# Designing a minibinder against Arabidopsis dirigent protein 12

The starting design was a 90-residue, four-helix minibinder set against loops and strands of dirigent protein 12 from Arabidopsis thaliana.

Target sequence: YVPKSFDLKKPCKHFVLYLHNIAYDGDNAANATAATIVKPLGLGDHSFGELIIINNPVTLDQNYLSKPVARAQGFYFYNMKTNYNAWVAWTLVFNSTKHKGTFTIMDANPFGLQPARDLSIVGGTGDFLMTRGIATFKTKLTQGSKYFCVEMNIKLYECY

Starting binder: SEEEFENMSEEEFEEVLQRALELLAKQRSDDDASDEEKEEFQDLLRKMEKYGGMTQQQFNDLTIKYVGLSLEEQLKAILEIAKESGAISS

A model of the two together, with the target as the first chain:
Amino acid sequence: YVPKSFDLKKPCKHFVLYLHNIAYDGDNAANATAATIVKPLGLGDHSFGELIIINNPVTLDQNYLSKPVARAQGFYFYNMKTNYNAWVAWTLVFNSTKHKGTFTIMDANPFGLQPARDLSIVGGTGDFLMTRGIATFKTKLTQGSKYFCVEMNIKLYECY
Amino acid sequence: SEEEFENMSEEEFEEVLQRALELLAKQRSDDDASDEEKEEFQDLLRKMEKYGGMTQQQFNDLTIKYVGLSLEEQLKAILEIAKESGAISS
């Protein structure tokens, strides 16, 4: 018995995206795409309770100047006292020549403990209708408290 | 026919830089740049590199470095660096 070509691990779509978070600090309103709407309450040393709203650009490479192909819209919050965990609910909205539609990443993002971390993709619309998958996040660059870039390695396993 | 073009004057570079910063910010806006404006931005990057002595990587790094500043302050900071390079004429 020899099975034919059989790869249960092969995603039906696979691509790598880069999210650029530009935090508002009062002076940079023209550029900022993320803002804290609930400040941390002093529980622990890792911003427990901070809630951030985003509409961040997403690009095909790490270059901040590259043309966005999507937007990450939603929020994240910090919910650990002794390490950074940014619990995420981000909808990636595509309106490009290659893709039109959305999918949503919703999971814990323990970037303080894990340099690479897997997050659930829990649905989609349009070109990503009812998708399921995994997004693997890696932080690529930080600049002070105002900017970070996250690599999102997207593997979709349900494509309709 | 463009191999011997002079480098930009300071005034020309400032105008290009100001427009590039405005378009970059608009690209970040949820009311965002049109496809034509996004292409204009890329053309301005090429122009700053070819005639202004500022590579796209340098501009990328500087816009990230100054991401917490207003557009006016970004313009002033980046222009000073370009003047120090010697690639633009006074």

Binder residues Leu24, Phe41, Leu45, Phe59 and Asn60 surrounded target Leu65, while the binder's Leu24, Arg28, Thr63 and Ile64 lay against target Tyr64. Binder Val67, Ser70, Leu71 and Gln74 met the target loop from Asp27 to Asn31. All complexes were modeled, so every binding outcome is a prediction rather than a measurement. Below, residues belong to the binder unless marked as the target's.

1. R28Y+N60F was predicted to bind far worse than the start. Arg28 and Asn60 had both hydrogen-bonded to the backbone of target Tyr64. Two aromatic rings may have crowded this site, but the model gave no reliable pose to inspect.

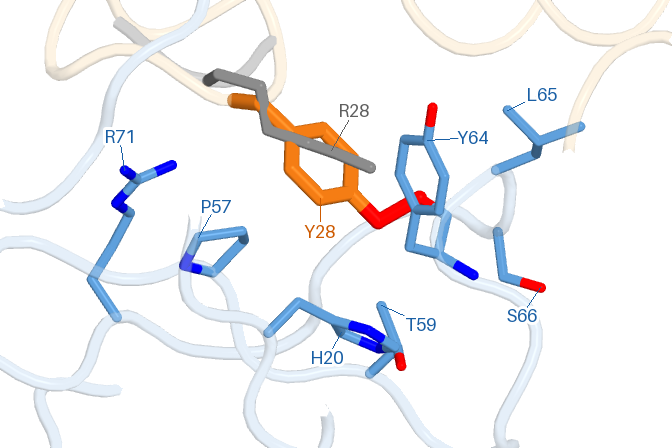
R28Y near target Pro57, Tyr64 and Arg71, with the old side chain gray, the new one orange and target residues blue. Dashes in these pictures mark polar contacts in a single prediction; the description keeps to bonds found in a majority of the models.

2. A25M+I64L had a negative predicted effect. Met25 added contact with target Asn31, but Leu64 lost target Leu141 and Gln143, suggesting that isoleucine's branching fitted the strand surface better.

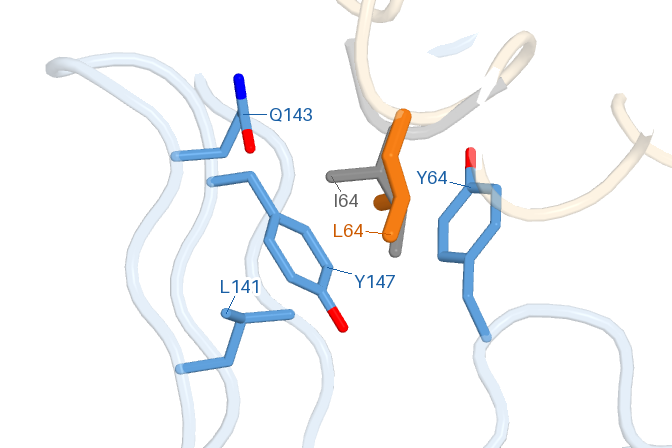
I64L beside target Tyr64, Leu141, Gln143 and Tyr147.

3. With A25Y+I64M, predicted affinity was lower. Tyr25 reached target Ile22, Asn31 and Tyr64, while Met64 left the target's strands. The binder shifted, perhaps to accommodate the ring, and Arg28's hydrogen bond moved from the backbone of target Tyr64 to that of target Leu65.

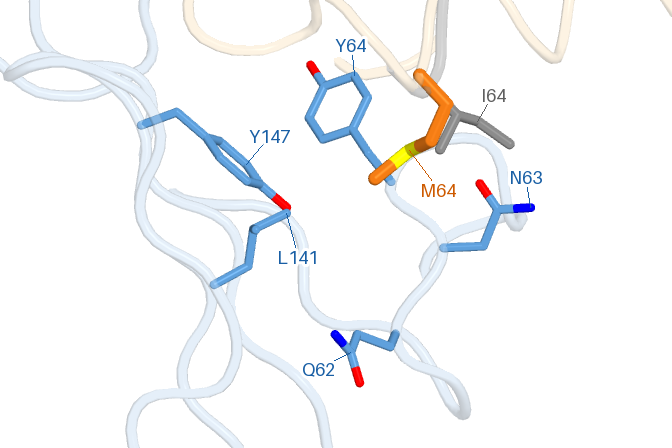
I64M near target Asn63, Tyr64 and Tyr147, with the old binder overlaid on the new pose.

4. D31E+N60Q left predicted binding about the same. Gln60 lay along target Asn63, Tyr64 and Leu65 without asparagine's backbone hydrogen bonds, so broader packing may have offset their loss. Neither acid at position 31 made a lasting contact.

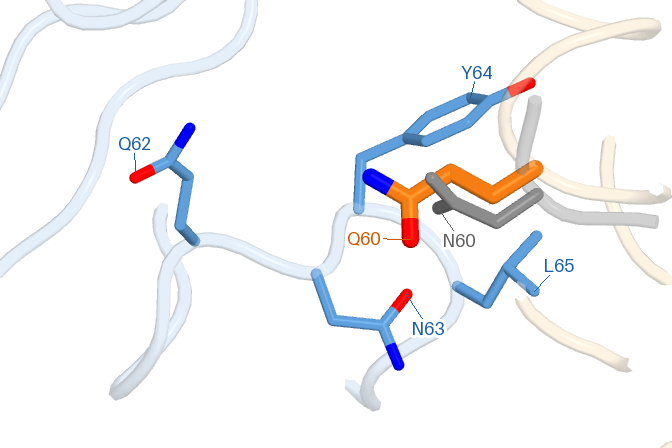
N60Q beside target Asn63, Tyr64 and Leu65.

5. R28M+N60Q was predicted to bind better and became the parent sequence. Met28 gave up arginine's side-chain hydrogen bond but kept target Pro57 and Tyr64 and added target Pro68, a largely nonpolar patch that plausibly suited methionine. Gln60 hydrogen-bonded to the backbone of target Tyr64. Comparison with design 4 pointed to Met28, alone or together with Gln60.

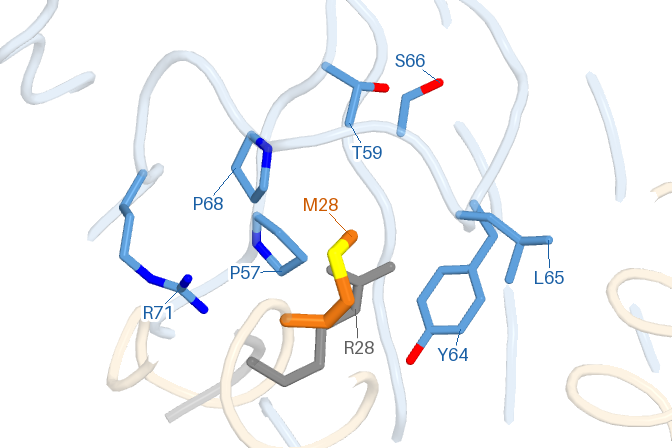
R28M among target Pro57, Tyr64 and Pro68.

6. Q27Y+K38Y+Q60Y was predicted to diminish binding. Tyr27 and Tyr38 stayed against target Pro68 and Lys67, respectively, but the hydrogen bonds from both glutamines to the target backbone disappeared. Rings may have been poor substitutes for those amides.

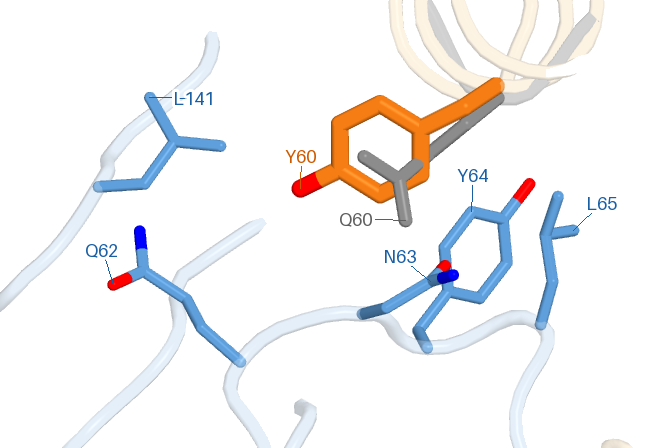
Q60Y beside target Asn63, Tyr64 and Leu65.

7. For K38Y+S90N, the predicted effect was neutral. Tyr38 kept contact with target Lys67 while removing a like-charge pairing, and position 90 stayed off the interface. Contacts lost at Met28 and Ser29 may have cancelled any relief.

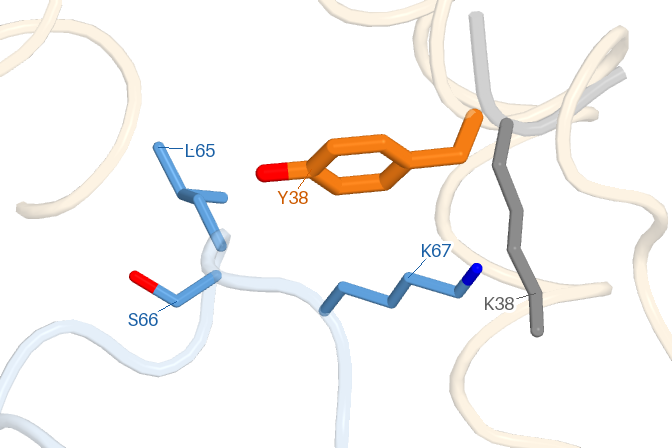
K38Y next to target Lys67.

8. L69S+Q74L was far less likely to bind, by the model. Leucine could not reproduce Gln74's hydrogen bond to target Asn31. Position 69 only grazed the target in either form, although serine might also have loosened the binder's own loop.

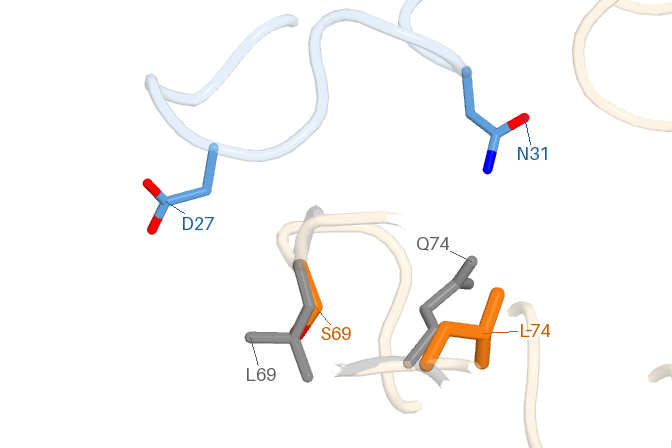
L69S+Q74L near target Asp27 and Asn31.

9. Q56S+V67L made little difference to predicted affinity. Leu67 kept valine's contact with target Ile22 and extended to target Asn31, Tyr64 and Tyr147, while position 56 remained peripheral. Ser29 lost hydrogen bonds, possibly offsetting the added packing, and the parent sequence was retained.

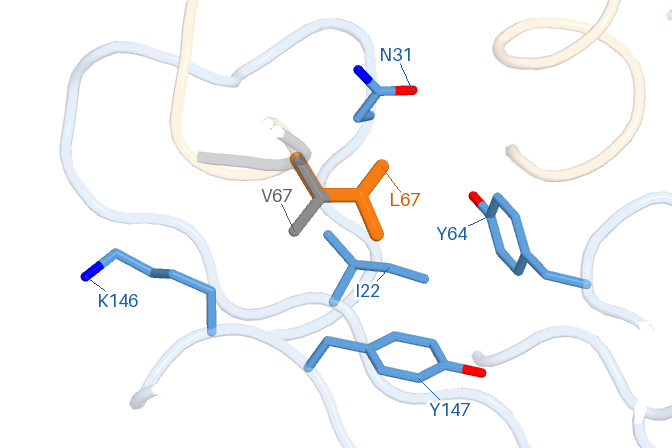
V67L among target Ile22, Asn31, Tyr64 and Tyr147.

10. Predicted affinity was far lower with M28V+I64N+G68Y. The shorter Val28 no longer reached target Pro57 or Pro68, and Asn64 put a polar side chain where isoleucine had packed against target Tyr64. Either change could have outweighed Tyr68's packing against target Lys146.

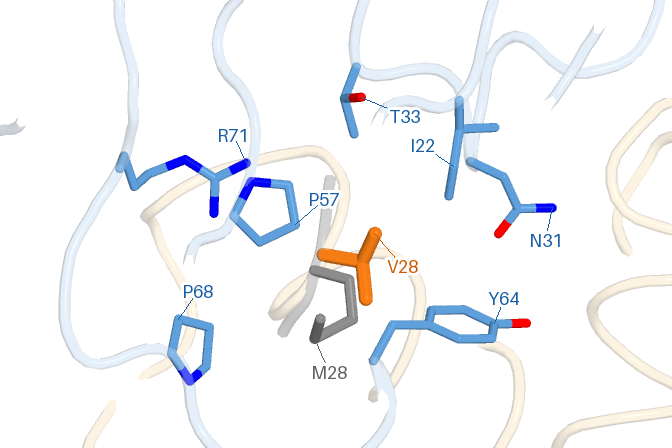
M28V near target Pro57, Tyr64 and Pro68.

11. E12Q+D30A was predicted to boost binding slightly, and both replacements were carried forward. Neither new residue touched the target steadily, so the effect was probably indirect. With Asp30 gone from the edge of target Arg71, Asp31 formed a salt bridge to that arginine, and Ser29 gained a hydrogen bond to the backbone of target Ala32.

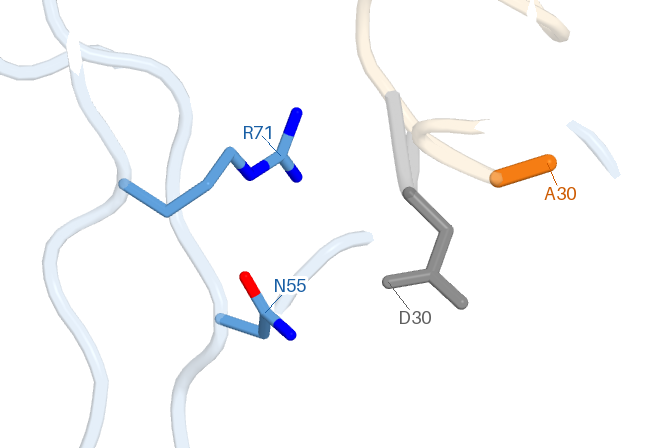
D30A near target Asn55 and Arg71.

12. Q27V+Q60S+K65Y was predicted to bind worse. Ser60, apparently too short, lost contact with target Asn63 and the hydrogen bond to target Tyr64. Val27 preserved glutamine's contacts, and Tyr65 only brushed target Gln143, making position 60 the likeliest cause.

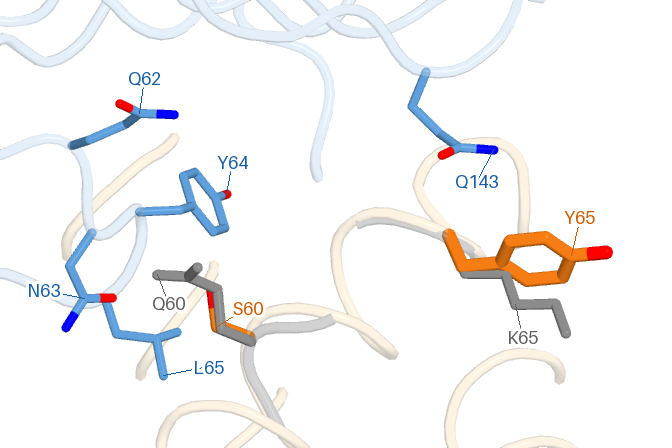
Q60S+K65Y near target Asn63, Tyr64, Leu65 and Gln143.

13. K38Y+Q42K+V67L had a positive predicted effect and became the parent sequence. Leu67 again spanned target Ile22, Asn31, Tyr64 and Tyr147, this time with Ser29's bonds intact. Tyr38 lay against target Lys67, which gained a salt bridge from Asp35, while Lys42 made no lasting contact. Since K38Y and V67L had each appeared in neutral designs, the gain may have depended on the combination or the newer background.

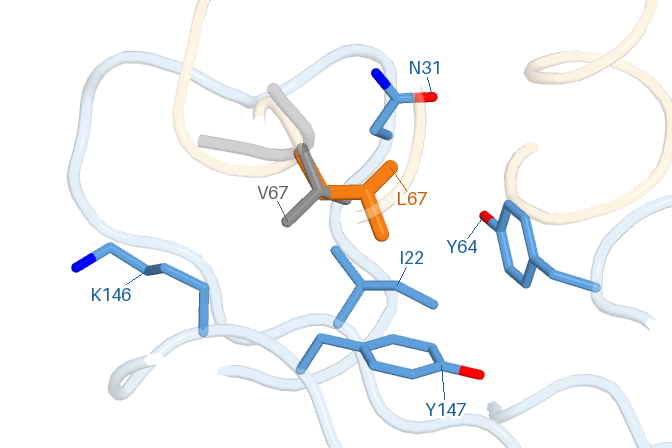
V67L beside target Ile22, Asn31, Tyr64 and Tyr147.

14. I64F+K65T was predicted to diminish binding sharply. Phe64 added contact with target Leu141 and Thr65 stayed marginal, but Leu24 lost target Tyr64, and Met28 lost target Pro57 and Pro68. The larger ring may have levered the first helix out of place.

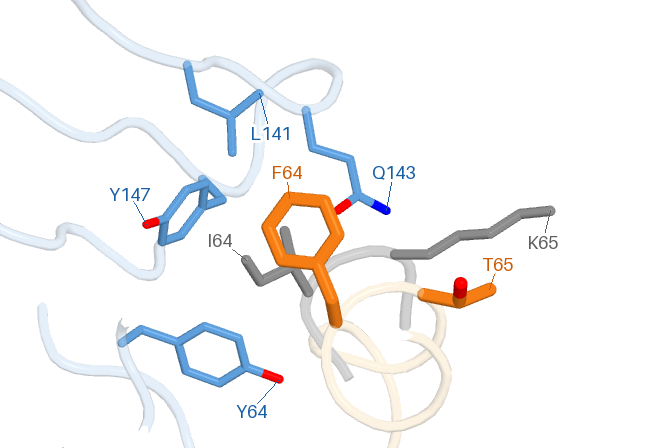
I64F+K65T near target Tyr64, Leu141, Gln143 and Tyr147.

15. With L24E+L45W+L67M, the predicted effect was strongly negative. Glu24 and Trp45 kept their predecessors' partners but brought charge and bulk against target Leu65, probably a poor match for that nonpolar side chain. Met67 also lost target Asn31, and the three effects could not be separated.

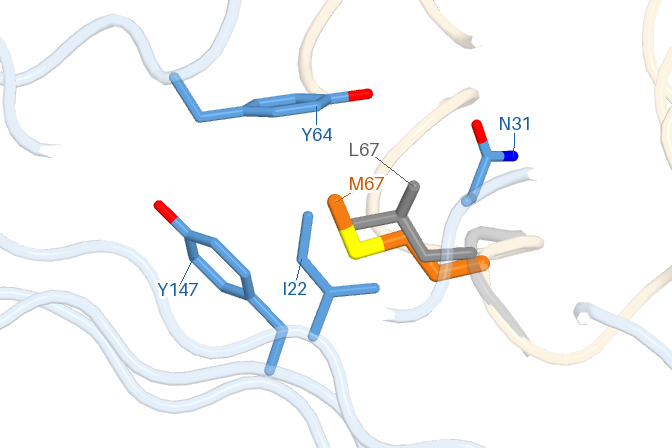
L67M among target Ile22, Asn31, Tyr64 and Tyr147.

16. Q56S+Q58D was predicted to bind about as well as the parent sequence and was not kept. Position 56 still only skimmed target Leu65, and position 58 remained off the interface.

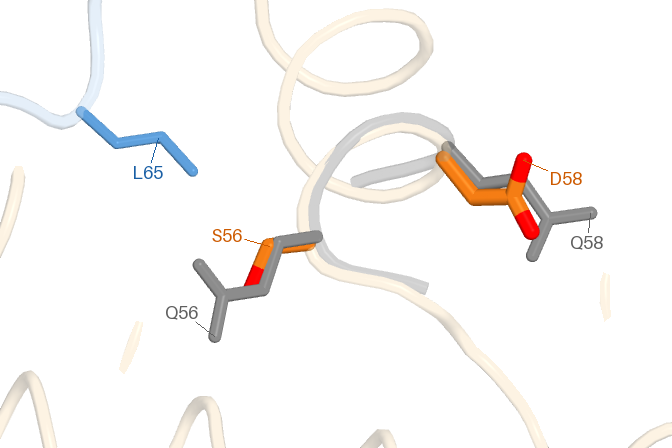
Q56S+Q58D with target Leu65.

17. S29T+Y38K was much less likely to bind, by the model, which found no dependable pose. Ser29 had hydrogen-bonded to the backbone of target Ala30 and Ala32. Because earlier parent sequences tolerated Lys38, threonine was the likelier cause, its extra methyl perhaps crowding that loop or straining the helix.

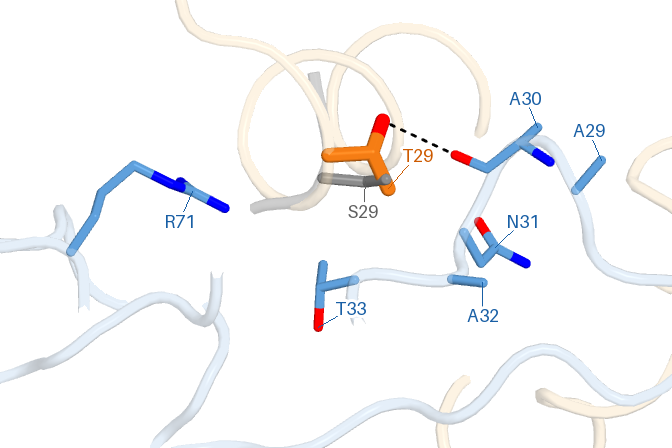
S29T near target Ala30, Asn31 and Ala32.

Design 13 was the best overall and was predicted to bind far better than the start. It carried E12Q+R28M+D30A+K38Y+Q42K+N60Q+V67L.

Final binder: SEEEFENMSEEQFEEVLQRALELLAKQMSADDASDEEYEEFKDLLRKMEKYGGMTQQQFQDLTIKYLGLSLEEQLKAILEIAKESGAISS

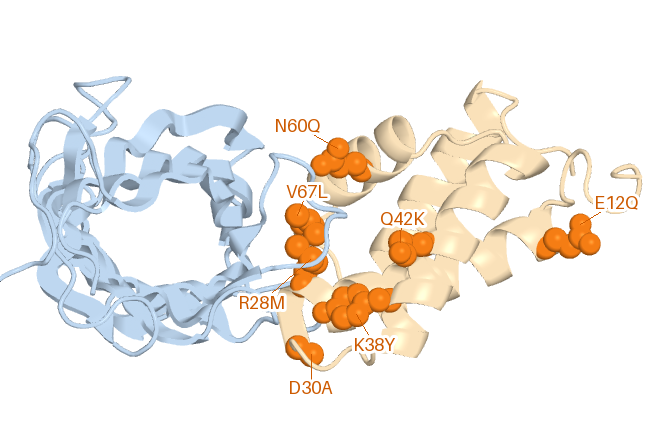
The final complex, with the target pale blue, the binder pale orange and side chains that differ from the start as orange spheres.

The predictions favored a nonpolar cradle for target Tyr64 and Leu65, built from Leu24, Phe41, Leu45, Phe59 and Ile64, with methionine at 28 reaching the target's prolines and leucine at 67 reaching target Ile22 and Tyr147. Around it they favored hydrogen bonds from Gln27, Gln60 and a small Ser29 to the target backbone, and from Gln74 to target Asn31. Asp31 and Asp35 supplied opposite charges for target Arg71 and Lys67, with an uncharged Tyr38 beside the latter. Although replacements were always tested in groups, the predictions argued against charge or extra bulk in the cradle, aromatic or short side chains at 28 and 60, and replacing Ser29, Ile64 or Gln74.